# Designing a nanobody against a bacterial DUF4258 protein

The target is a bacterial DUF4258 domain-containing protein: MARGGEYSIPDSVRDRRGHWIYLTWERWEHIFDEHPEVRDYKHHVFEAIRRGRRFQDSIRPDVYLYYQDRADLPRGNTTVVVVVRFGYNQDATENNFILTAYYVMRRRATSR

The starting nanobody, numbered sequentially along its chain: QVQLVESGGGLVQAGDSLRLACAASGISLINGAIGWFRQAPGKEREYIARIMQIFGVTYYADSVKGRYTISRDNAKNTAYLQMNSLKPEDTANYYCAAGSISGRLRSESDYAYWGQGTQVTVSS

The two are predicted to dock like this:
């Protein structure tokens, strides 16, 4: 199916816990502006939600980070990170969307 | 409540080393970020270093790169700033701050909780 402005289906993915998480065009443009390295790799973003590990942000309890280590990332990066806001609409339906995504070079924590 | 407490500041001579500690209570640092800032007399507060705890990803400002090393001890809920080859221009009040790893972590506004500061004075 072709994707364009007049026939555009919001991209969404289901995580391991059964939550639907969507990506709007506006949020994808934000990701391009802030993190252009992910431009051609939207599938890395969805795979990190689909199969990656997740943790709750320590400051913002409605925010979760999904991450997945990958060998095929550009510029020596090791890990895809996808930031998701979990919430509800006024009618109490779920409203979970991708805030941003980027790559990092992951390092192990030191005990010192 | 959330509390950050810096320690390890003091008076040292140029060329010396110091290690600052930032101990947190009321929040777990493993799912967040710790930033280090400093404010020299008469100057704006400067963002100098940060670590994203779970990923181990660091940032250093050019003014301290190569001389300062940030580390952490997740079991003690503590971050450290090792400062080597200190110069008089490193004299400042040093602050640690805790922020969301969902933020850009590039400025003061990205950090929600702050310590009281610890003074570092480097004499020539």
């Amino acid at each position: 199916m072709a994707r364009g402005g007049e026939y555009s289906i919001p991209d969404s993915v289901r995580d391991r816990r059964g939550h639907w998480i969507y990506l709007t065009w506006e949020r994808w443009e934000h990701i391009f502006d802030e993190h252009p390295e992910v431009r051609d790799y939207k599938h890395h973003v969805f795979e990190a939600i689909r199969r990656g590990r997740r943790f709750q942000d320590s400051i913002r309890p409605d925010v979760y980070l999904y991450y997945q280590d990958r060998a095929d990332l550009p510029r020596g990066n090791t890990t895809v990170v996808v930031v998701v806001r979990f919430g509800y609409n006024q009618d109490a339906t779920e409203n979970n969307f991708i805030l941003t995504a980027y790559y990092v070079m992951r390092r192990r924590a030191t005990s010192r | 409540q959330v509390q950050l407490v810096e320690s390890g500041g003091g008076l040292v001579q140029a060329g010396d080393s110091l290690r600052l500690a930032c101990a947190a209570s009321g929040i777990s640092l493993i799912n967040g970020a710790i930033g280090w800032f400093r404010q020299a007399p008469g100057k704006e507060r400067e963002y100098i270093a940060r670590i994203m705890q779970i990923f181990g990803v660091t940032y250093y400002a050019d003014s301290v790169k190569g001389r300062y090393t940030i580390s952490r001890d997740n079991a003690k809920n503590t971050a450290y700033l090792q400062m080597n080859s200190l110069k008089p221009e490193d004299t400042a009040n040093y602050y640690c701050a805790a922020g969301s790893i969902s933020g850009r972590l590039r400025s003061e506004s990205d950090y929600a909780y702050w310590g009281q500061g610890t003074q570092v004075t480097v004499s020539s």

All structures and binding outcomes here are computed, and none has been measured.

## CDR3 and CDR2

What do S100Y and S102R together do to the interaction with the target? They loosen it drastically in the prediction, leaving no reliable bound structure. In the template (the best design so far, initially the starting one), CDR3's Ser100 hydrogen-bonds to target Asp57 and sits against Ile59 and Arg60, while Ser102 skims the nearby surface. Either bulky replacement could crowd this spot, so both serines stay.

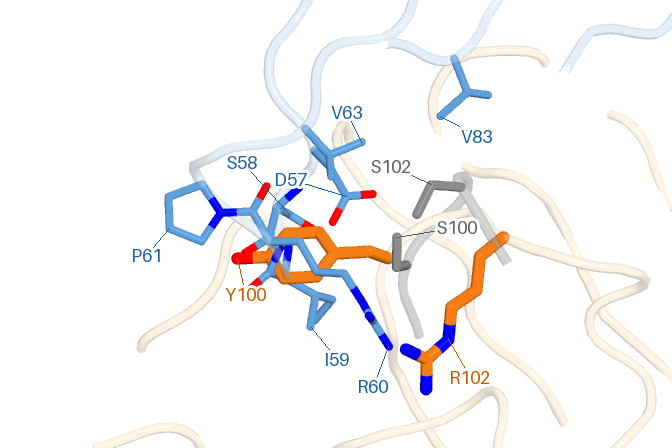
S100Y and S102R laid onto the template's pose near target Asp57, Ile59 and Arg60, with old side chains gray, new ones orange and target residues blue. Throughout, dashed lines are the polar contacts of just the one model drawn; the discussion ignores those that don't recur across predictions.

Do F55D and V57I help or harm binding? They are predicted to harm it severely, and no dependable pose emerges. In CDR2, the template's Phe55 lies against target Phe55, Tyr67, Val81, Val104 and Arg106, and its Val57 touches target Val104. Putting a carboxylate in that largely greasy patch is the likelier problem, though the edits are not separated.

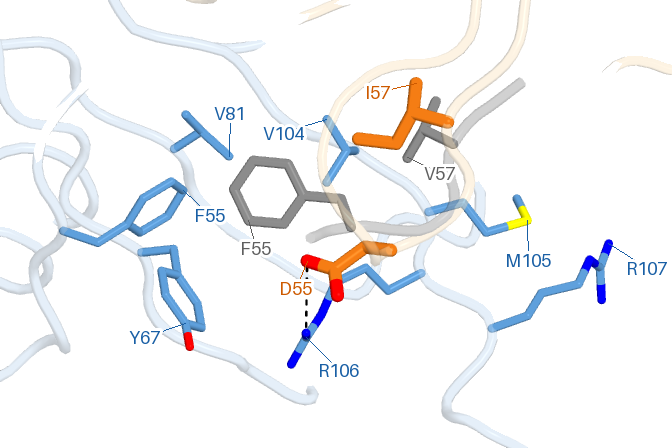
F55D and V57I beside target Phe55, Tyr67, Val81 and Val104.

## CDR1 and CDR2 along the target's surface

Does N31S sacrifice binding strength? No, predicted strength is preserved. Asn31 in CDR1 rests against target Phe55 and Ser58 and hydrogen-bonds with Gln56 and Ser58. Serine gives up the packing but still bonds to the backbone of Gln56 and Ser58, which may be enough. With nothing gained, the template keeps Asn31.

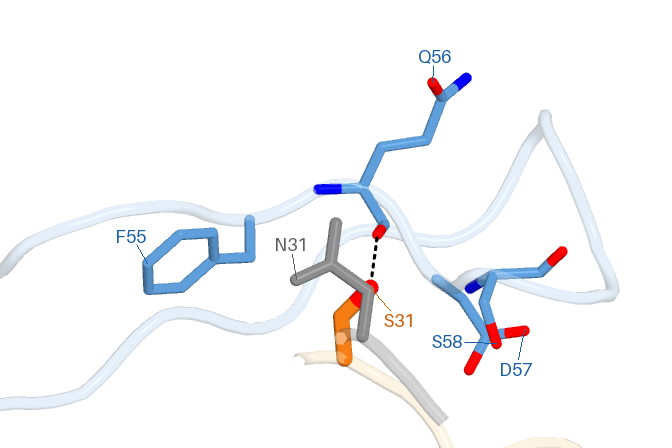
N31S beside target Phe55, Gln56 and Ser58.

Does F55L make the association less stable? No, modelled stability is about the same. Leucine contacts target Leu65 and Tyr67, giving up the ring's other partners and the backbone hydrogen bond to target Arg107. A smaller hydrophobic side chain apparently serves here too, but the template retains phenylalanine.

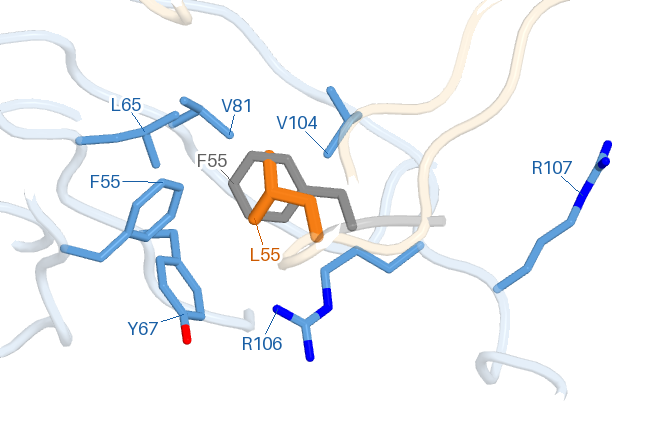
F55L among target Phe55, Leu65, Tyr67 and Val81.

Which way do V57F and S102N shift affinity? Predicted affinity drops steeply, and the complex cannot be placed with confidence. Binder Val57, against target Val104, becomes a large ring, while Ser102, at the fringe of target Arg60, Val63 and Val83, becomes a longer amide. Either might be too big, and neither is kept.

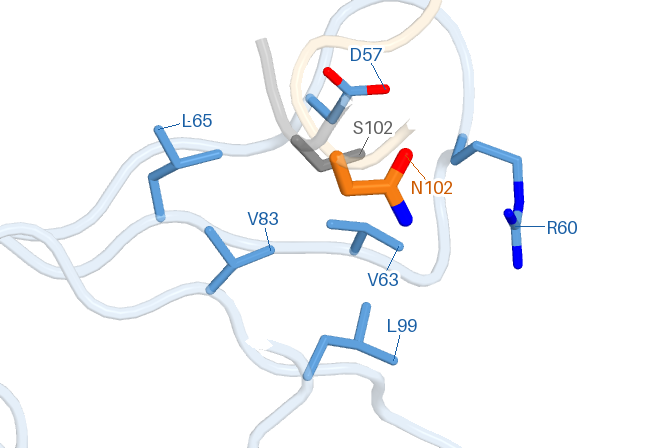
S102N near target Arg60, Val63 and Val83.

Should we expect S28T to leave binding intact, or change it? It changes predicted binding for the better and joins the template. Serine and threonine alike only graze target Ser58 from CDR1, so local contacts don't explain the gain. Elsewhere, binder Ser102 settles against target Val83, perhaps reflecting a small adjustment of the pose.

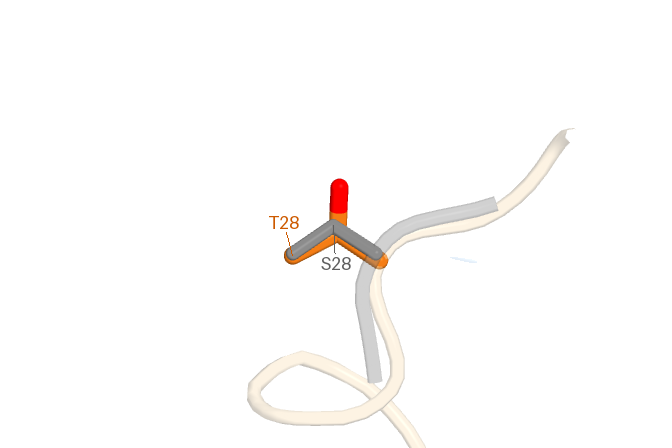
S28T, with no target residue close enough to be drawn.

What does V57L do to the interaction? It loosens the modelled interaction and is dropped. Leucine touches target Val104 just as valine does, but its neighbors shift. Binder Met52 leaves target Tyr102, and binder Phe55 gains target Leu65 while losing target Phe55 and the backbone bond to Arg107. The longer side chain seems to nudge CDR2 out of place.

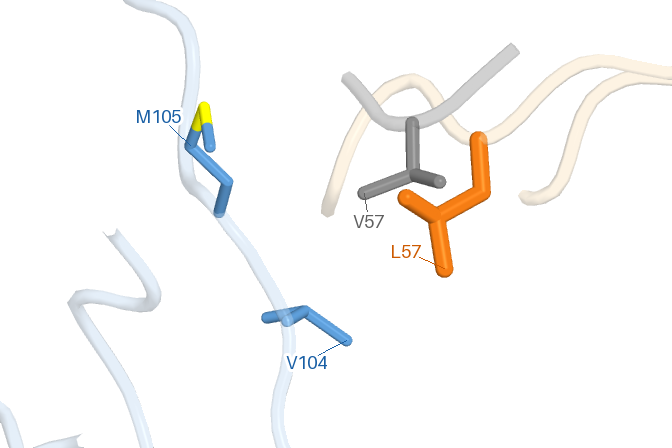
V57L beside target Val104 and Met105.

Do G32E and V57D help or harm? They help in the prediction, and both enter the template. Binder Asp57 keeps the contact with target Val104 and adds a hydrogen bond to the backbone of Met105, which valine's side chain cannot make.

In CDR1, Glu32 reaches much further than glycine, touching target Ser58 and Ile59 and bonding to their backbone. It also brings a negative charge close to target Asp57, and binder Asn31 loses its hold on Ser58. Credit cannot be divided between the two edits.

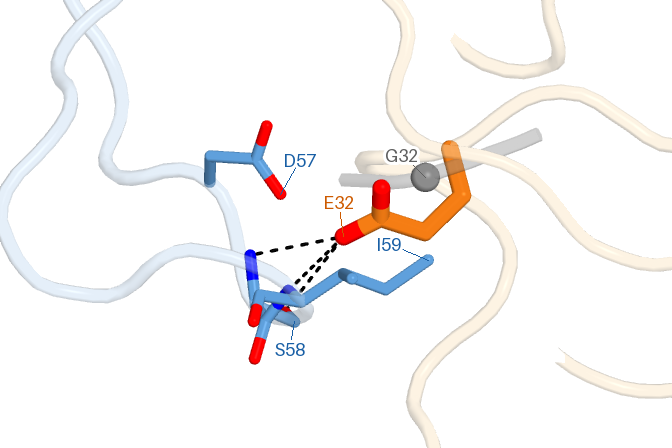
G32E beside target Asp57, Ser58 and Ile59.

## CDR3 and CDR1 around the target's Asp57–Arg60 loop

Does I101L sacrifice binding strength? No, computed strength improves, and Leu101 is carried forward. Both isomers nestle against target Phe55 and Leu65 and hydrogen-bond through their backbone to Tyr102. Leucine adds a backbone bond to target Asp57, although binder Ser102 loses its contacts with that residue and Val83. Moving the branch further from the backbone may let CDR3 sit more comfortably.

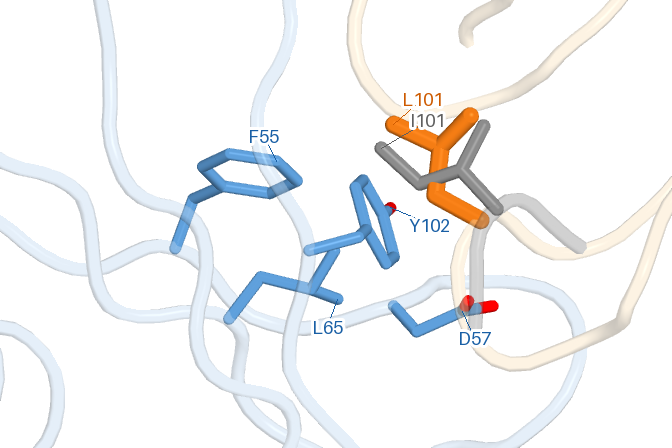
I101L among target Phe55, Asp57, Leu65 and Tyr102.

Does S100N make the association less stable? Yes, it is predicted to be far less stable, with no trustworthy pose, so serine stays. Asparagine can form hydrogen bonds too, but it is larger. Binder Ser100's niche among target Asp57, Ile59 and Arg60 probably requires a short side chain with its polar group in just that place.

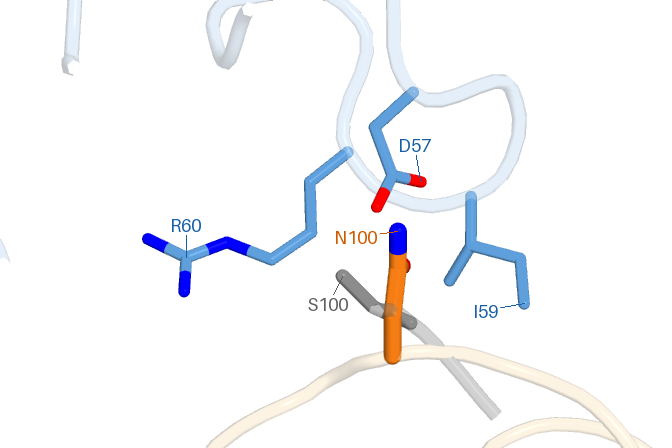
S100N laid onto the template's pose beside target Asp57, Ile59 and Arg60.

Which way do E32A and A112D shift affinity? Predicted affinity rises, and the template takes both. Alanine gives up glutamate's hydrogen bond to target Ser58 and its contact with Ile59, but removes the like charge beside target Asp57. CDR1 draws closer to Ser58: binder Ile27 now leans on it, and Thr28 and Asn31 bond to it through their backbones.

In CDR3, Asp112 meets target Ile59, which alanine scarcely reached. Relieved repulsion and added contact are both plausible causes.

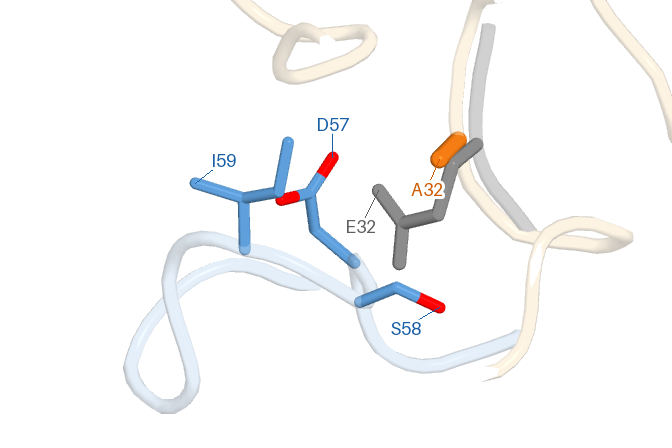
E32A beside target Asp57, Ser58 and Ile59.

Should we expect N31H to leave binding intact, or change it? Predicted binding stays intact, and the template is unchanged. Histidine reproduces asparagine's contacts with target Phe55, Gln56 and Ser58, adding a further backbone bond to Ser58 without evident benefit. Together with the serine result, this suggests that the position accepts polar side chains of varied size.

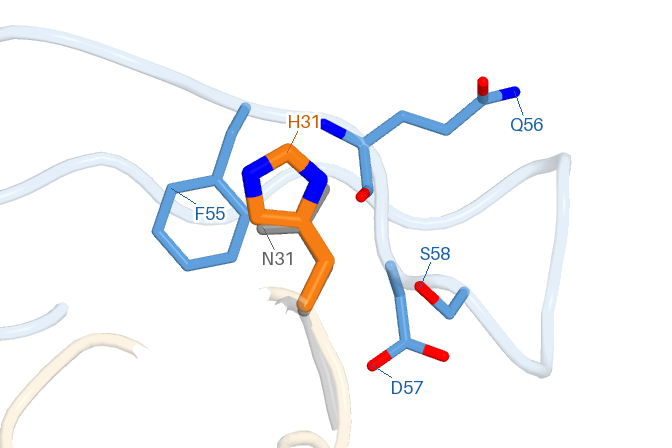
N31H beside target Phe55, Gln56 and Ser58.

What does L101Y do to the interaction? It greatly loosens the predicted interaction, and no convincing complex forms. The template's Leu101 fits against target Phe55 and Leu65 while its backbone bonds to Asp57 and Tyr102. A site that accepts isoleucine and leucine may lack room for a long, rigid ring tipped with a hydroxyl.

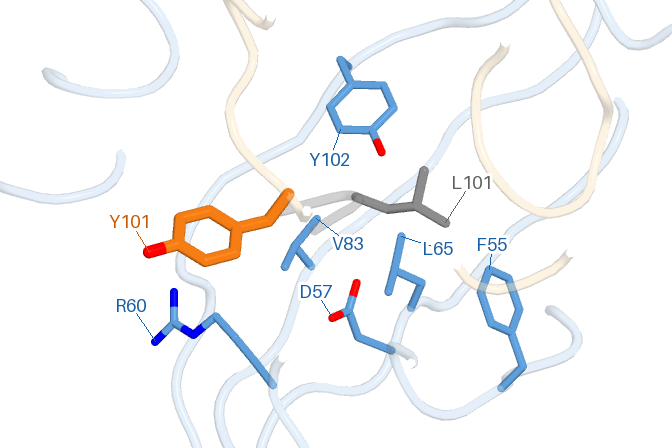
L101Y laid onto the template's pose among target Phe55, Asp57, Leu65 and Tyr102.

## The target's helix

Does R104K help or harm binding? Neither, really, according to the prediction. Arginine and lysine in CDR3 both lie along target Glu34 and form a salt bridge with it. A positive charge on a long, flexible arm seems sufficient, and the template keeps arginine.

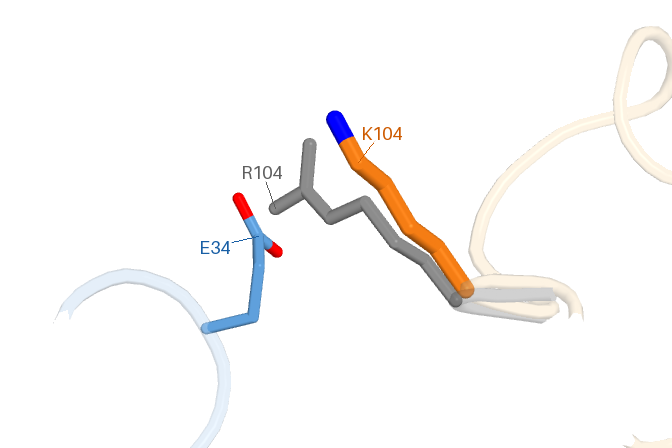
R104K beside target Glu34.

## The target's strands and neighboring loops

Does F55P sacrifice binding strength? Yes, much of the predicted strength is lost, and the edit is discarded. Proline retains only target Val81 and Val104 from phenylalanine's partners, and the backbone bond to Arg107 disappears. Leucine lost that bond harmlessly, so the wider disruption probably matters more. Binder Asp57 lets go of target Met105, and framework Arg72 parts from target Arg107 and Ala109, as though proline's constrained backbone reshapes CDR2.

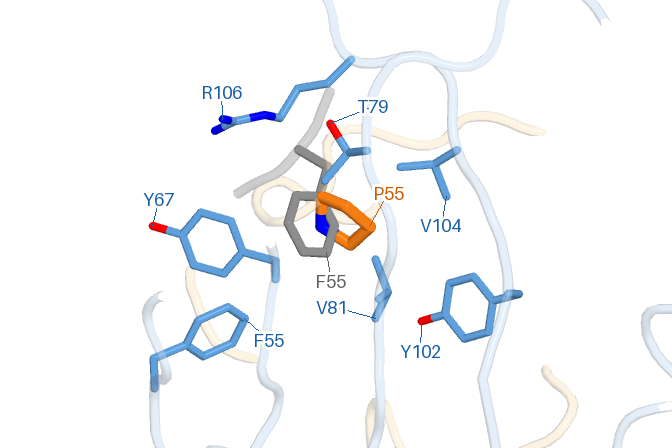
F55P among target Phe55, Tyr67, Val81 and Val104.

Does S100W make the association less stable? Yes, modelled stability falls sharply, and the binder finds no credible position. Tryptophan replaces the small hydroxyl that bonds to target Asp57 with a bulky double ring beside Ile59 and Arg60. As with asparagine, and tyrosine in the paired trial, lack of space is the likely explanation.

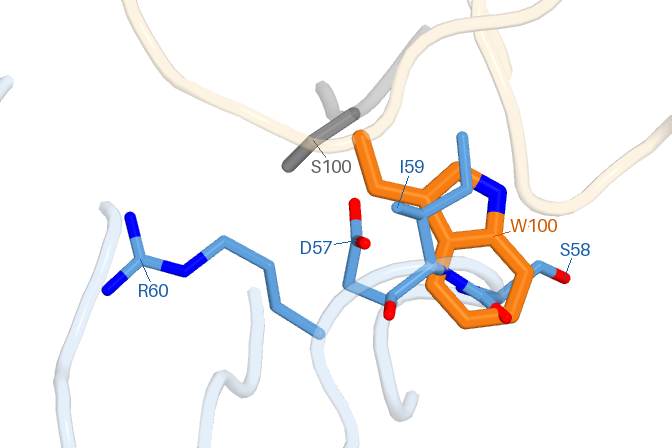
S100W laid onto the template's pose beside target Asp57, Ile59 and Arg60.

Which way do D57E and S102N shift affinity? Predicted affinity falls a long way, and neither is adopted. Glutamate preserves aspartate's contacts with target Val104 and Met105, but asparagine loses Ser102's hydrogen bond to target Arg60. Binder Arg72 leaves target Arg107 and Ala109, and binder Ile27 leaves Ser58. A new salt bridge from binder Asp112 to target Arg60 does not compensate. Both trials containing S102N fare badly, but each also enlarges binder residue 57, so the cause remains open.

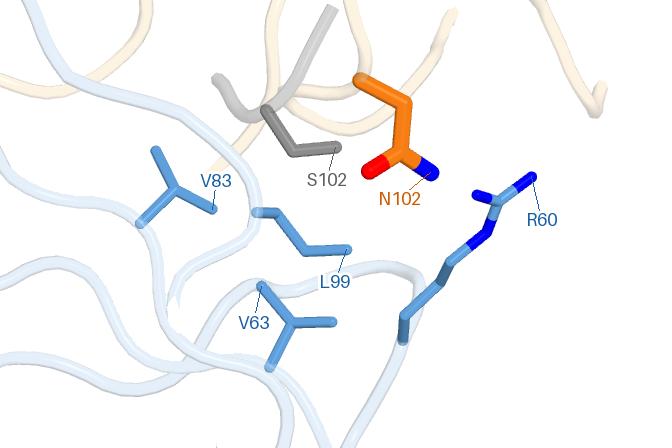
S102N near target Arg60, Val63, Val83 and Leu99.

## The whole interface

The best design overall has this sequence: QVQLVESGGGLVQAGDSLRLACAASGITLINAAIGWFRQAPGKEREYIARIMQIFGDTYYADSVKGRYTISRDNAKNTAYLQMNSLKPEDTANYYCAAGSLSGRLRSESDYDYWGQGTQVTVSS

It differs from the start by S28T, G32A, V57D, I101L and A112D. Its predicted binding is far better, and its interface is modelled with confidence.

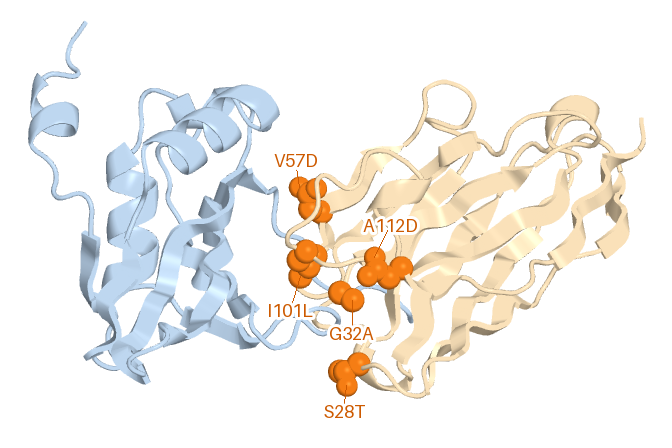
The final complex, with the target pale blue, the binder pale orange and side chains that differ from the start as orange spheres.

What does this target want from a binder? The predictions favor hydrophobic side chains against the strands bearing target Phe55, Leu65, Tyr67, Val81 and Val104. Binder position 55 takes phenylalanine or leucine, while proline and, in a paired edit, aspartate fare badly. At binder position 101, leucine beats isoleucine, and tyrosine should be avoided.

Against the target's Asp57–Arg60 loop, the predictions favor small residues and backbone hydrogen bonds. Binder Ser100 tolerates none of the larger replacements tried. Ser102 is the safer choice beside it, though it was never changed alone. Thr28 is favored, as is the pairing of Ala32 with Asp112, which removes an acid from beside target Asp57. Binder position 31 accepts asparagine, serine or histidine.

Binder position 57 does best with a compact side chain, and the favored designs carry an aspartate that bonds to the backbone of target Met105. They also keep framework Arg72 against target Arg107 and Ala109, and a positive charge at binder position 104, arginine or lysine, facing target Glu34. Above all, the predictions warn against extra bulk at binder positions 57, 100 and 101.